Biochemist: This site on a peptidase S1 domain-containing protein mixes greasy side chains with charged groups and exposed backbone. How does a minibinder cover the first without leaving the others short of partners?

The target sequence is: MIGKRYSAEQPIGGRVYKVGRTTGETYGSIINKCVTLVVEYRKEEQLKYGYPPVAYFYCQMEANYYAADGDSGAPVFYSYRNVAAELYGIHVGVTKTGSSIYSPIDGIEKDLRITLDITGG

The 90-residue starting binder is: MIKLFKFLAKNKDKFFDALKKMGVKSIESREEYRKVVKELKKSVKEFFKENDFDYDEEDVKIAVQLAILSYFEALKRKASKNRKASYKLN

Structural biologist: We can only ask the predictions. None of these binders has been made or assayed, so structures and binding effects alike are computed.

Biochemist: Take each binder mutant against the running best, beginning with K61F/A79V.

Structural biologist: Lys61, in binder helix 3, forms a salt bridge with target Asp117, while Ala79 grazes target Tyr41 and Glu45. The predicted effect is strongly negative. No reliable binding arrangement emerges. Losing the charge pair may matter, but neither replacement is isolated.

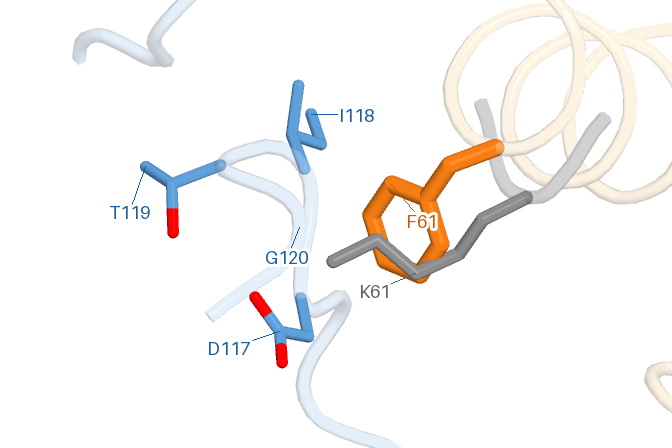
K61F beside target Asp117 and Ile118, with the old side chain gray, the new one orange and target residues blue. Only one of the repeated predictions is pictured each time, with dashes for its possible hydrogen bonds; some don't hold up in repeat predictions, and the text doesn't count them.

Biochemist: What about K61F/A85T?

Structural biologist: Alongside Lys61, this changes Ala85 in the binder's tail loop, whose backbone hydrogen-bonds to that of target Lys96. Again the predicted effect is strongly negative, with no dependable pose. Suspicion falls on the shared K61F, since phenylalanine cannot pair with a carboxylate.

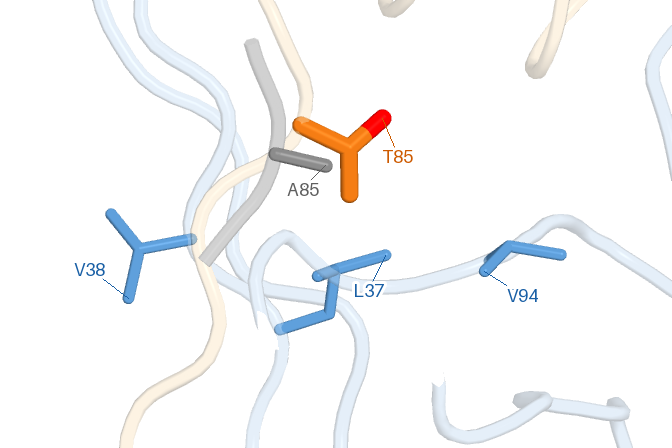
A85T near target Leu37, Val38 and Val94.

Biochemist: How does E28N/L69I fare?

Structural biologist: Glu28, in a binder loop, hydrogen-bonds through its backbone to target Arg113. Leu69, in helix 3, rests against target Ile90, Ile108 and Leu116. The predicted effect is positive, and this mutant becomes the running best. Both new residues keep the same partners, so the contacts don't explain the gain. Isoleucine might fit the hydrophobic patch better, but removing the charge at 28 could also contribute.

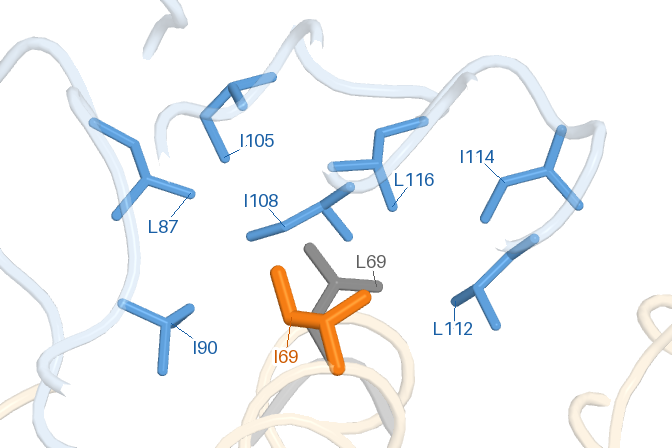
L69I among target Ile90, Ile108 and Leu116.

Biochemist: With those carried forward, what does Y33A/R77K do?

Structural biologist: Tyr33, in helix 2, leans on target Ile114. Arg77, in helix 3, forms a salt bridge with target Asp69 and touches Ser72 and Val92. Here the predicted effect is negative. Ala33 has no lasting contact, and Lys77 keeps only Val92. Either the missing aromatic surface or the broken salt bridge could be responsible.

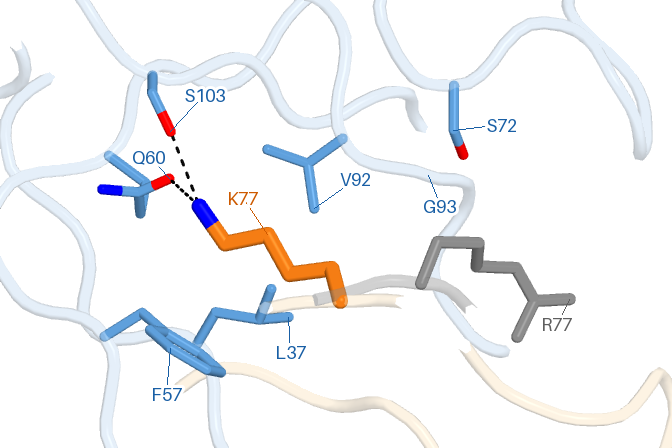
R77K near target Ser72 and Val92.

Biochemist: And R77F/K81N?

Structural biologist: Arg77 has those same partners, and Lys81, in the tail, brushes target Glu45. The predicted effect is roughly neutral, so the running best stands. Phe77 contacts target Val92, and Asn81 meets target Arg42. The salt bridge seems dispensable here, which hints that Tyr33 is the costlier loss in the previous mutant.

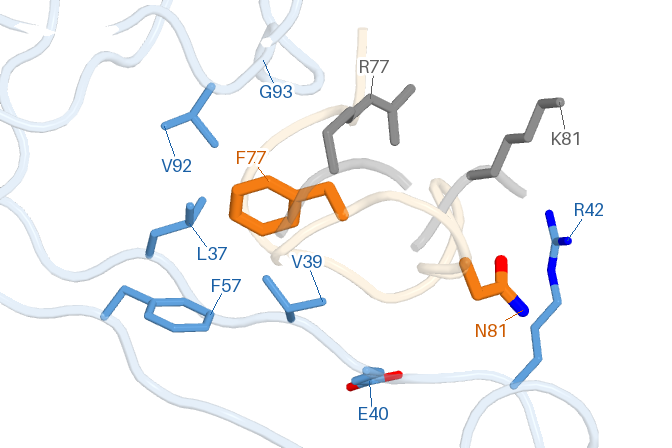
R77F/K81N with target Arg42, Phe57 and Val92.

Biochemist: What happens with E58R/S80D?

Structural biologist: Glu58, in helix 3, has no consistent partner, and Ser80, in the tail, lies against target Val39. The prediction is essentially unchanged, and neither replacement is kept. Arg58 hydrogen-bonds to the backbone of target Thr119 and touches Gly120, while Asp80 hardly reaches Val39. A gain and a loss may cancel.

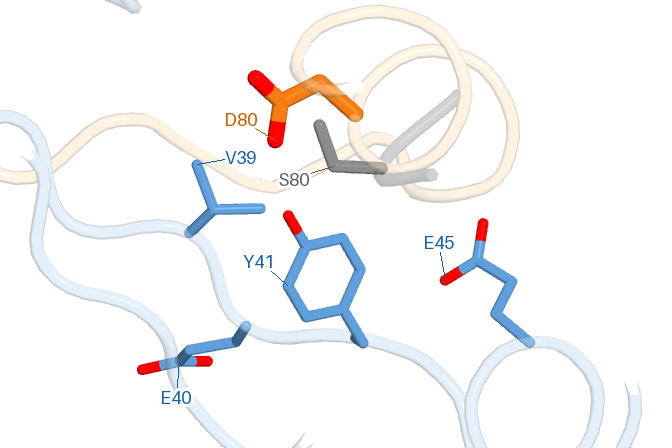
S80D beside target Val39, Glu40 and Glu45.

Biochemist: What comes of I2S/L66K?

Structural biologist: Binder Ile2, in helix 1, contacts target Phe77, and Leu66, in helix 3, contacts target Leu87. The predicted effect is large and negative. The binder cannot be placed with confidence. Both replacements put polar groups against hydrophobic surface, and burying lysine's charge is plausibly expensive.

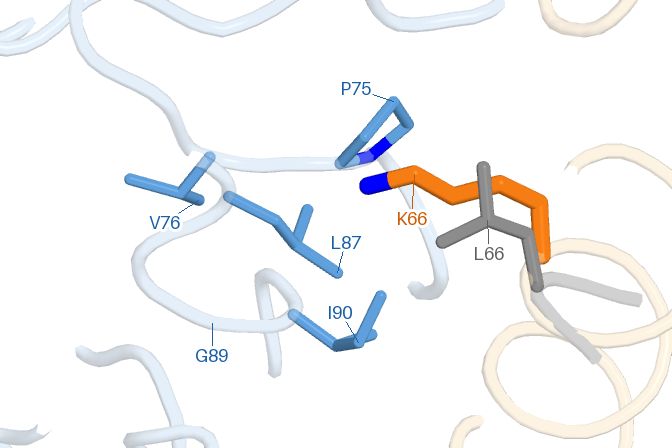
L66K laid onto the earlier design's pose, near target Pro75, Leu87 and Ile90.

Biochemist: And L66F/S70D?

Structural biologist: Leu66 sits on target Leu87, and one helical turn along, Ser70 hydrogen-bonds to the backbone of target Gly73. A strongly negative effect is predicted. Phe66 adds target Pro75 and Ile90, but Asp70 loses the hydrogen bond, and helix 1 loses contacts with target Val19, Gly20 and Arg21. The ring may displace that helix, or the carboxylate may be buried without a partner.

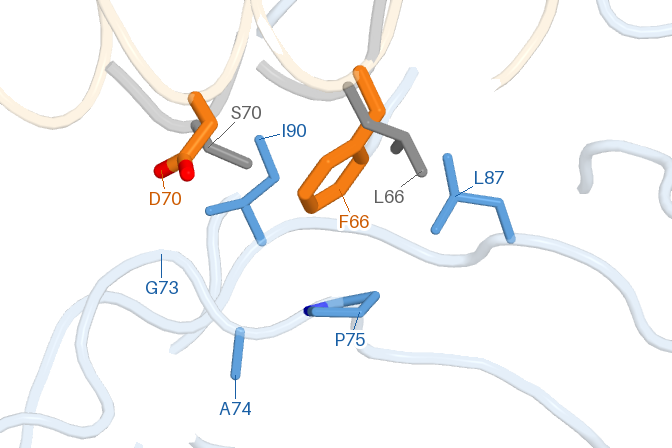
L66F/S70D against target Gly73, Pro75, Leu87 and Ile90.

Biochemist: What does F5G/K61Y give?

Structural biologist: Phe5, in helix 1, nestles among target Ile2, Val19, Pro75 and Phe77, while Lys61 pairs with target Asp117. The predicted effect is sharply negative. Gly5 only skims Val19 and Pro75, and Tyr61 touches Asp117 without a salt bridge. Glycine probably leaves the patch uncovered and may loosen the helix, though the lost charge could matter too.

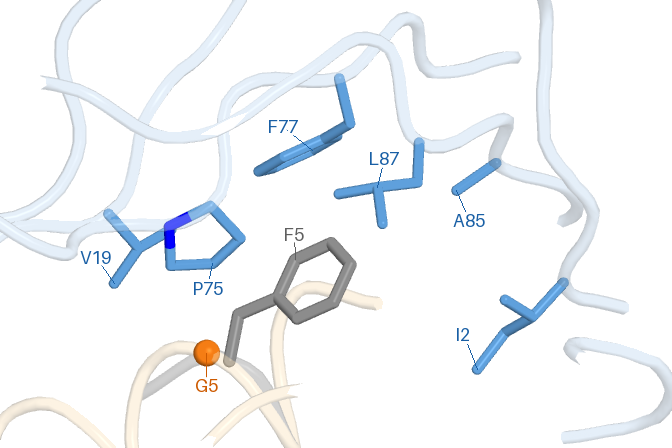
F5G among target Ile2, Val19, Pro75 and Phe77.

Biochemist: How about L4R/S70D?

Structural biologist: Leu4, in helix 1, just reaches target Ile2, and Ser70 bonds to target Gly73. This predicted effect is also strongly negative, and no trustworthy pose appears. Both mutants containing S70D fare badly, suggesting that this stretch of target backbone suits a small hydroxyl better than a carboxylate, although S70D never appears alone.

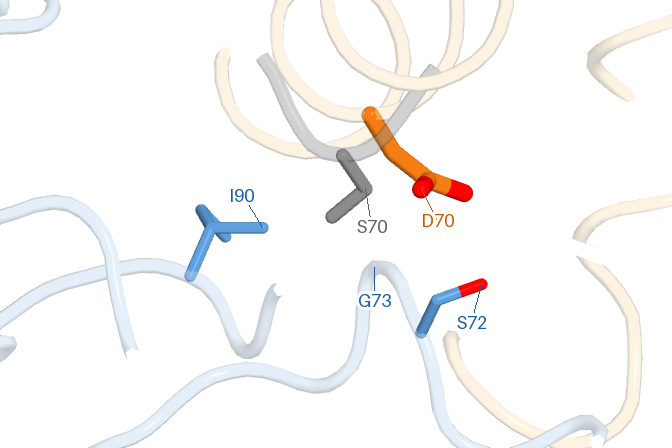
S70D beside target Ser72, Gly73 and Ile90.

Biochemist: What about F5Q/A74I?

Structural biologist: Phe5 occupies its hydrophobic patch, and Ala74, in helix 3, touches target Ser72. The predicted effect is about neutral, leaving the running best in place. Gln5 contacts target Met1, Val19 and Phe77, and Ile74 reaches target Gly73 as well as Ser72. Unlike glycine, glutamine may be long enough to cover part of the patch, or Ile74 may compensate.

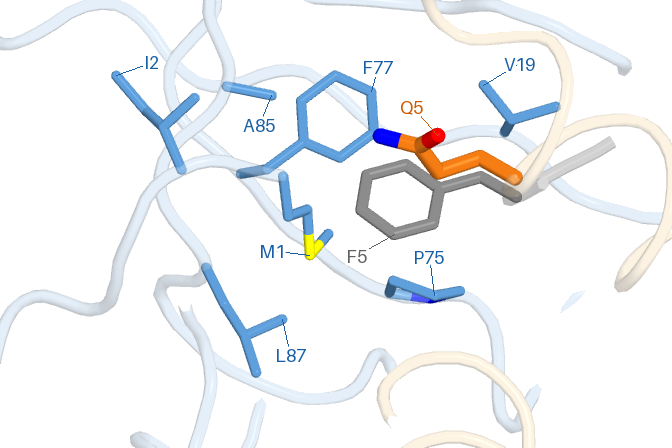
F5Q with target Met1, Val19 and Phe77.

Biochemist: And in the tail, A85R/Y87F?

Structural biologist: In the running best, Ala85 touches target Leu37 and pairs its backbone with Val94 and Lys96. Binder Tyr87 contacts target Val35 and Thr95 and hydrogen-bonds to Glu62. The effect is predicted to be neutral, and the pair is not retained. Both new residues make only glancing contacts, without those hydrogen bonds. The contacts don't explain why that costs so little.

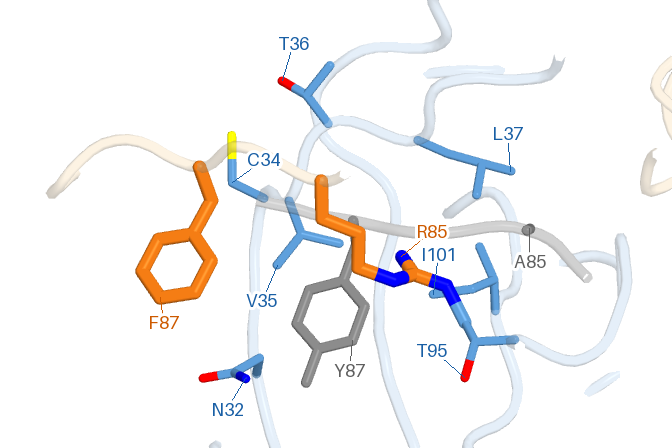
A85R/Y87F near target Val35, Thr36 and Leu37, with the old binder laid onto the new pose.

Biochemist: What does A85F/S86N do?

Structural biologist: Ala85 has the contacts just described, and its neighbor Ser86 hydrogen-bonds to the backbone of target Val38 and touches Lys96. The predicted effect is positive, making this the running best. Phe85 keeps its backbone bonds and spreads over target Leu37, Val39, Val92 and Gly93. Asn86 retains the backbone pairing with Val38 and adds a hydrogen bond to Lys96. Binder Lys78 and Ala79 also gain backbone bonds to target Arg42. Hydrophobic burial and extra hydrogen bonding may together secure the tail, though the credit can't be divided.

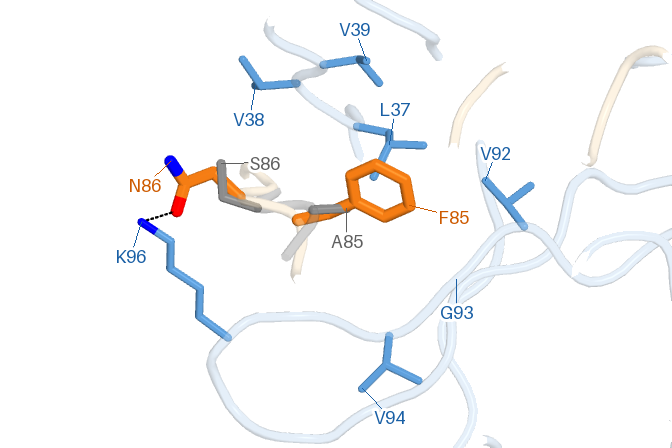
A85F/S86N against target Leu37, Val38, Val39, Val92 and Lys96.

Biochemist: On that background, what about K78A/S80D?

Structural biologist: Lys78, near the end of helix 3, has that backbone bond to target Arg42, and Ser80 lightly touches target Val39 through Arg42. The predicted effect is negative. Ala78 meets target Tyr41, Asp80 has no stable contact, and binder Ala79 loses its hold on target Tyr41, Arg42 and Glu45. The helix end seems to shift, perhaps because it becomes more negatively charged near target Glu40 and Glu45.

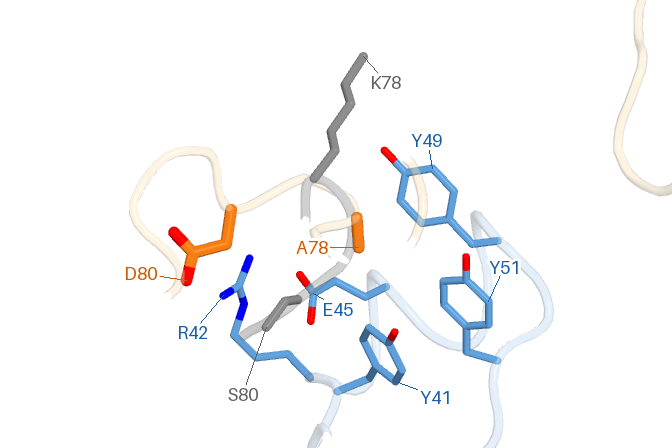
K78A/S80D near target Tyr41, Arg42 and Glu45, with the old binder laid onto the new pose.

Biochemist: And R77F/S80D?

Structural biologist: Arg77 pairs with target Asp69 and touches Ser72, while Ser80 makes the same light contacts. The predicted effect is strongly negative. Phe77 settles against target Leu37, Val39, Phe57 and Val92, Asp80 grazes target Arg42 and Asp69, and binder Lys76 loses target Val92 and Ser103. Each replacement appears earlier in a neutral mutant, so context seems to matter. Phe77 may now compete with binder Phe85 for the same surface.

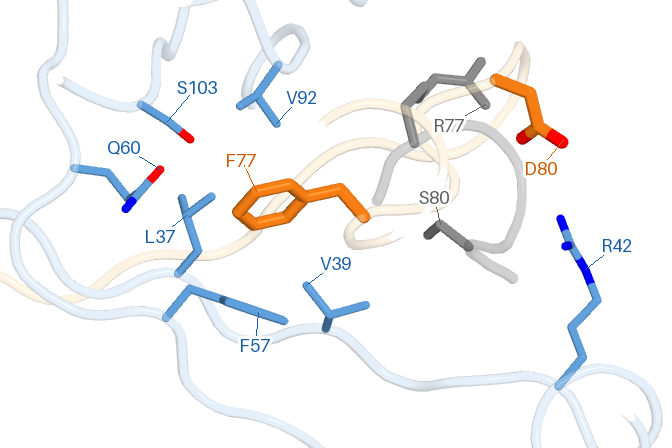
R77F/S80D near target Leu37, Val39, Arg42 and Val92, with the old binder laid onto the new pose.

Biochemist: How does D13W/K81H compare?

Structural biologist: Asp13, in helix 1, forms a salt bridge with target Arg21. Lys81 now pairs its backbone with target Glu40 and touches Arg42. No appreciable effect is predicted, so the running best stays. Trp13 lies against Arg21, possibly trading charge pairing for surface contact. His81 keeps the same partners, as befits a bond made through the backbone.

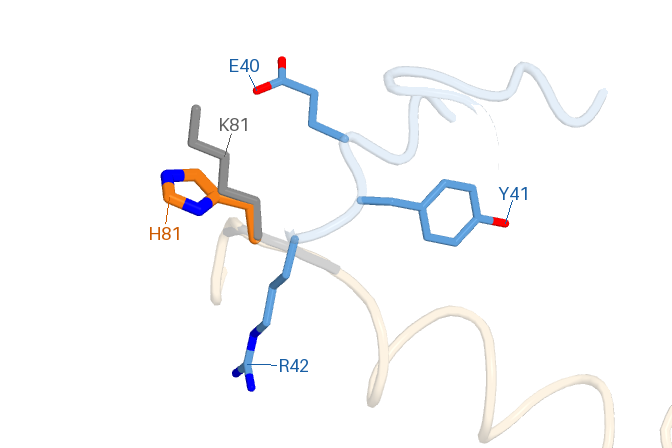
K81H beside target Glu40, Tyr41 and Arg42.

Biochemist: What about F85S/N86L?

Structural biologist: Phe85 covers the patch around target Leu37 and Val92, and Asn86 bonds to target Val38 and Lys96. The predicted effect comes out negative. Ser85 now pairs with target Glu40, Leu86 contacts target Val39, Gly93 and Val94, and binder Tyr87 takes up the backbone bond to Val38. The tail appears to slip out of register, perhaps because leucine seeks the surface the ring vacates.

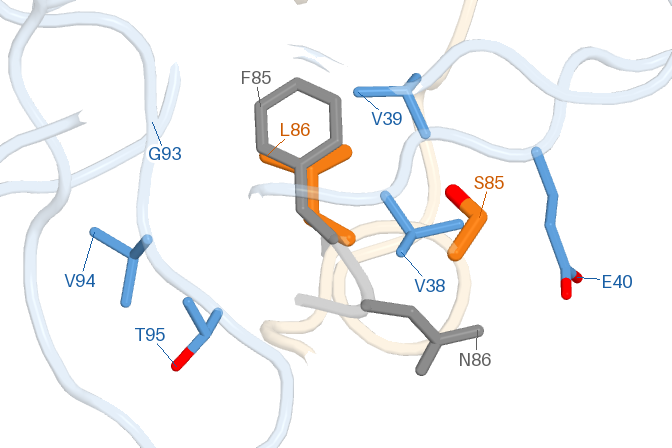
F85S/N86L near target Val38, Val39, Glu40 and Val94, with the old binder laid onto the new pose.

Biochemist: Which design is best overall?

Structural biologist: The one carrying E28N/L69I/A85F/S86N. Relative to the start, its predicted effect is strongly positive, and its interface is modelled with confidence.

Its sequence is: MIKLFKFLAKNKDKFFDALKKMGVKSINSREEYRKVVKELKKSVKEFFKENDFDYDEEDVKIAVQLAIISYFEALKRKASKNRKFNYKLN

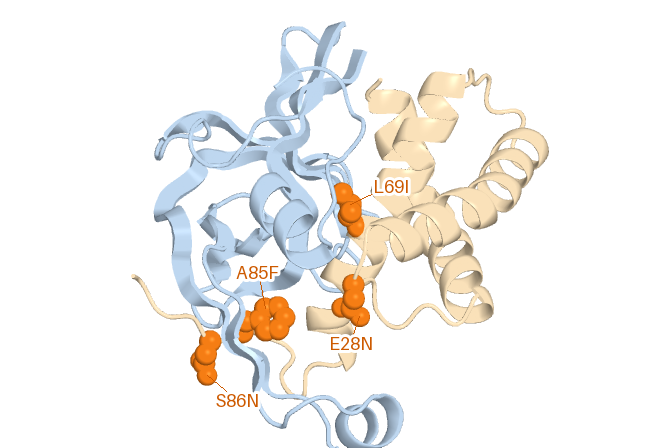
The whole final complex, with the target pale blue, the binder pale orange and side chains that differ from the start as orange spheres.

Biochemist: So what does this target want from a binder?

Structural biologist: The predictions favor hydrophobic contacts framed by polar ones. In helix 3, that means aliphatic Leu66 and Ile69 against target Leu87, Ile90, Ile108 and Leu116, a small hydrogen-bonding Ser70 at target Gly73, and a positive Lys61 at target Asp117. Binder position 5 seems to need enough side chain to cover target Val19 and Phe77, and Tyr33 appears worth keeping. In the tail, they favor aromatic Phe85 beside polar Asn86, with the backbone paired to target Val38, Val94 and Lys96.

They disfavor aromatics at binder position 61, lysine or phenylalanine at 66, aspartate at 70, glycine at 5 and, once Phe85 is present, Phe77 or Asp80. Because every replacement comes in a pair, these single-position preferences remain inferences.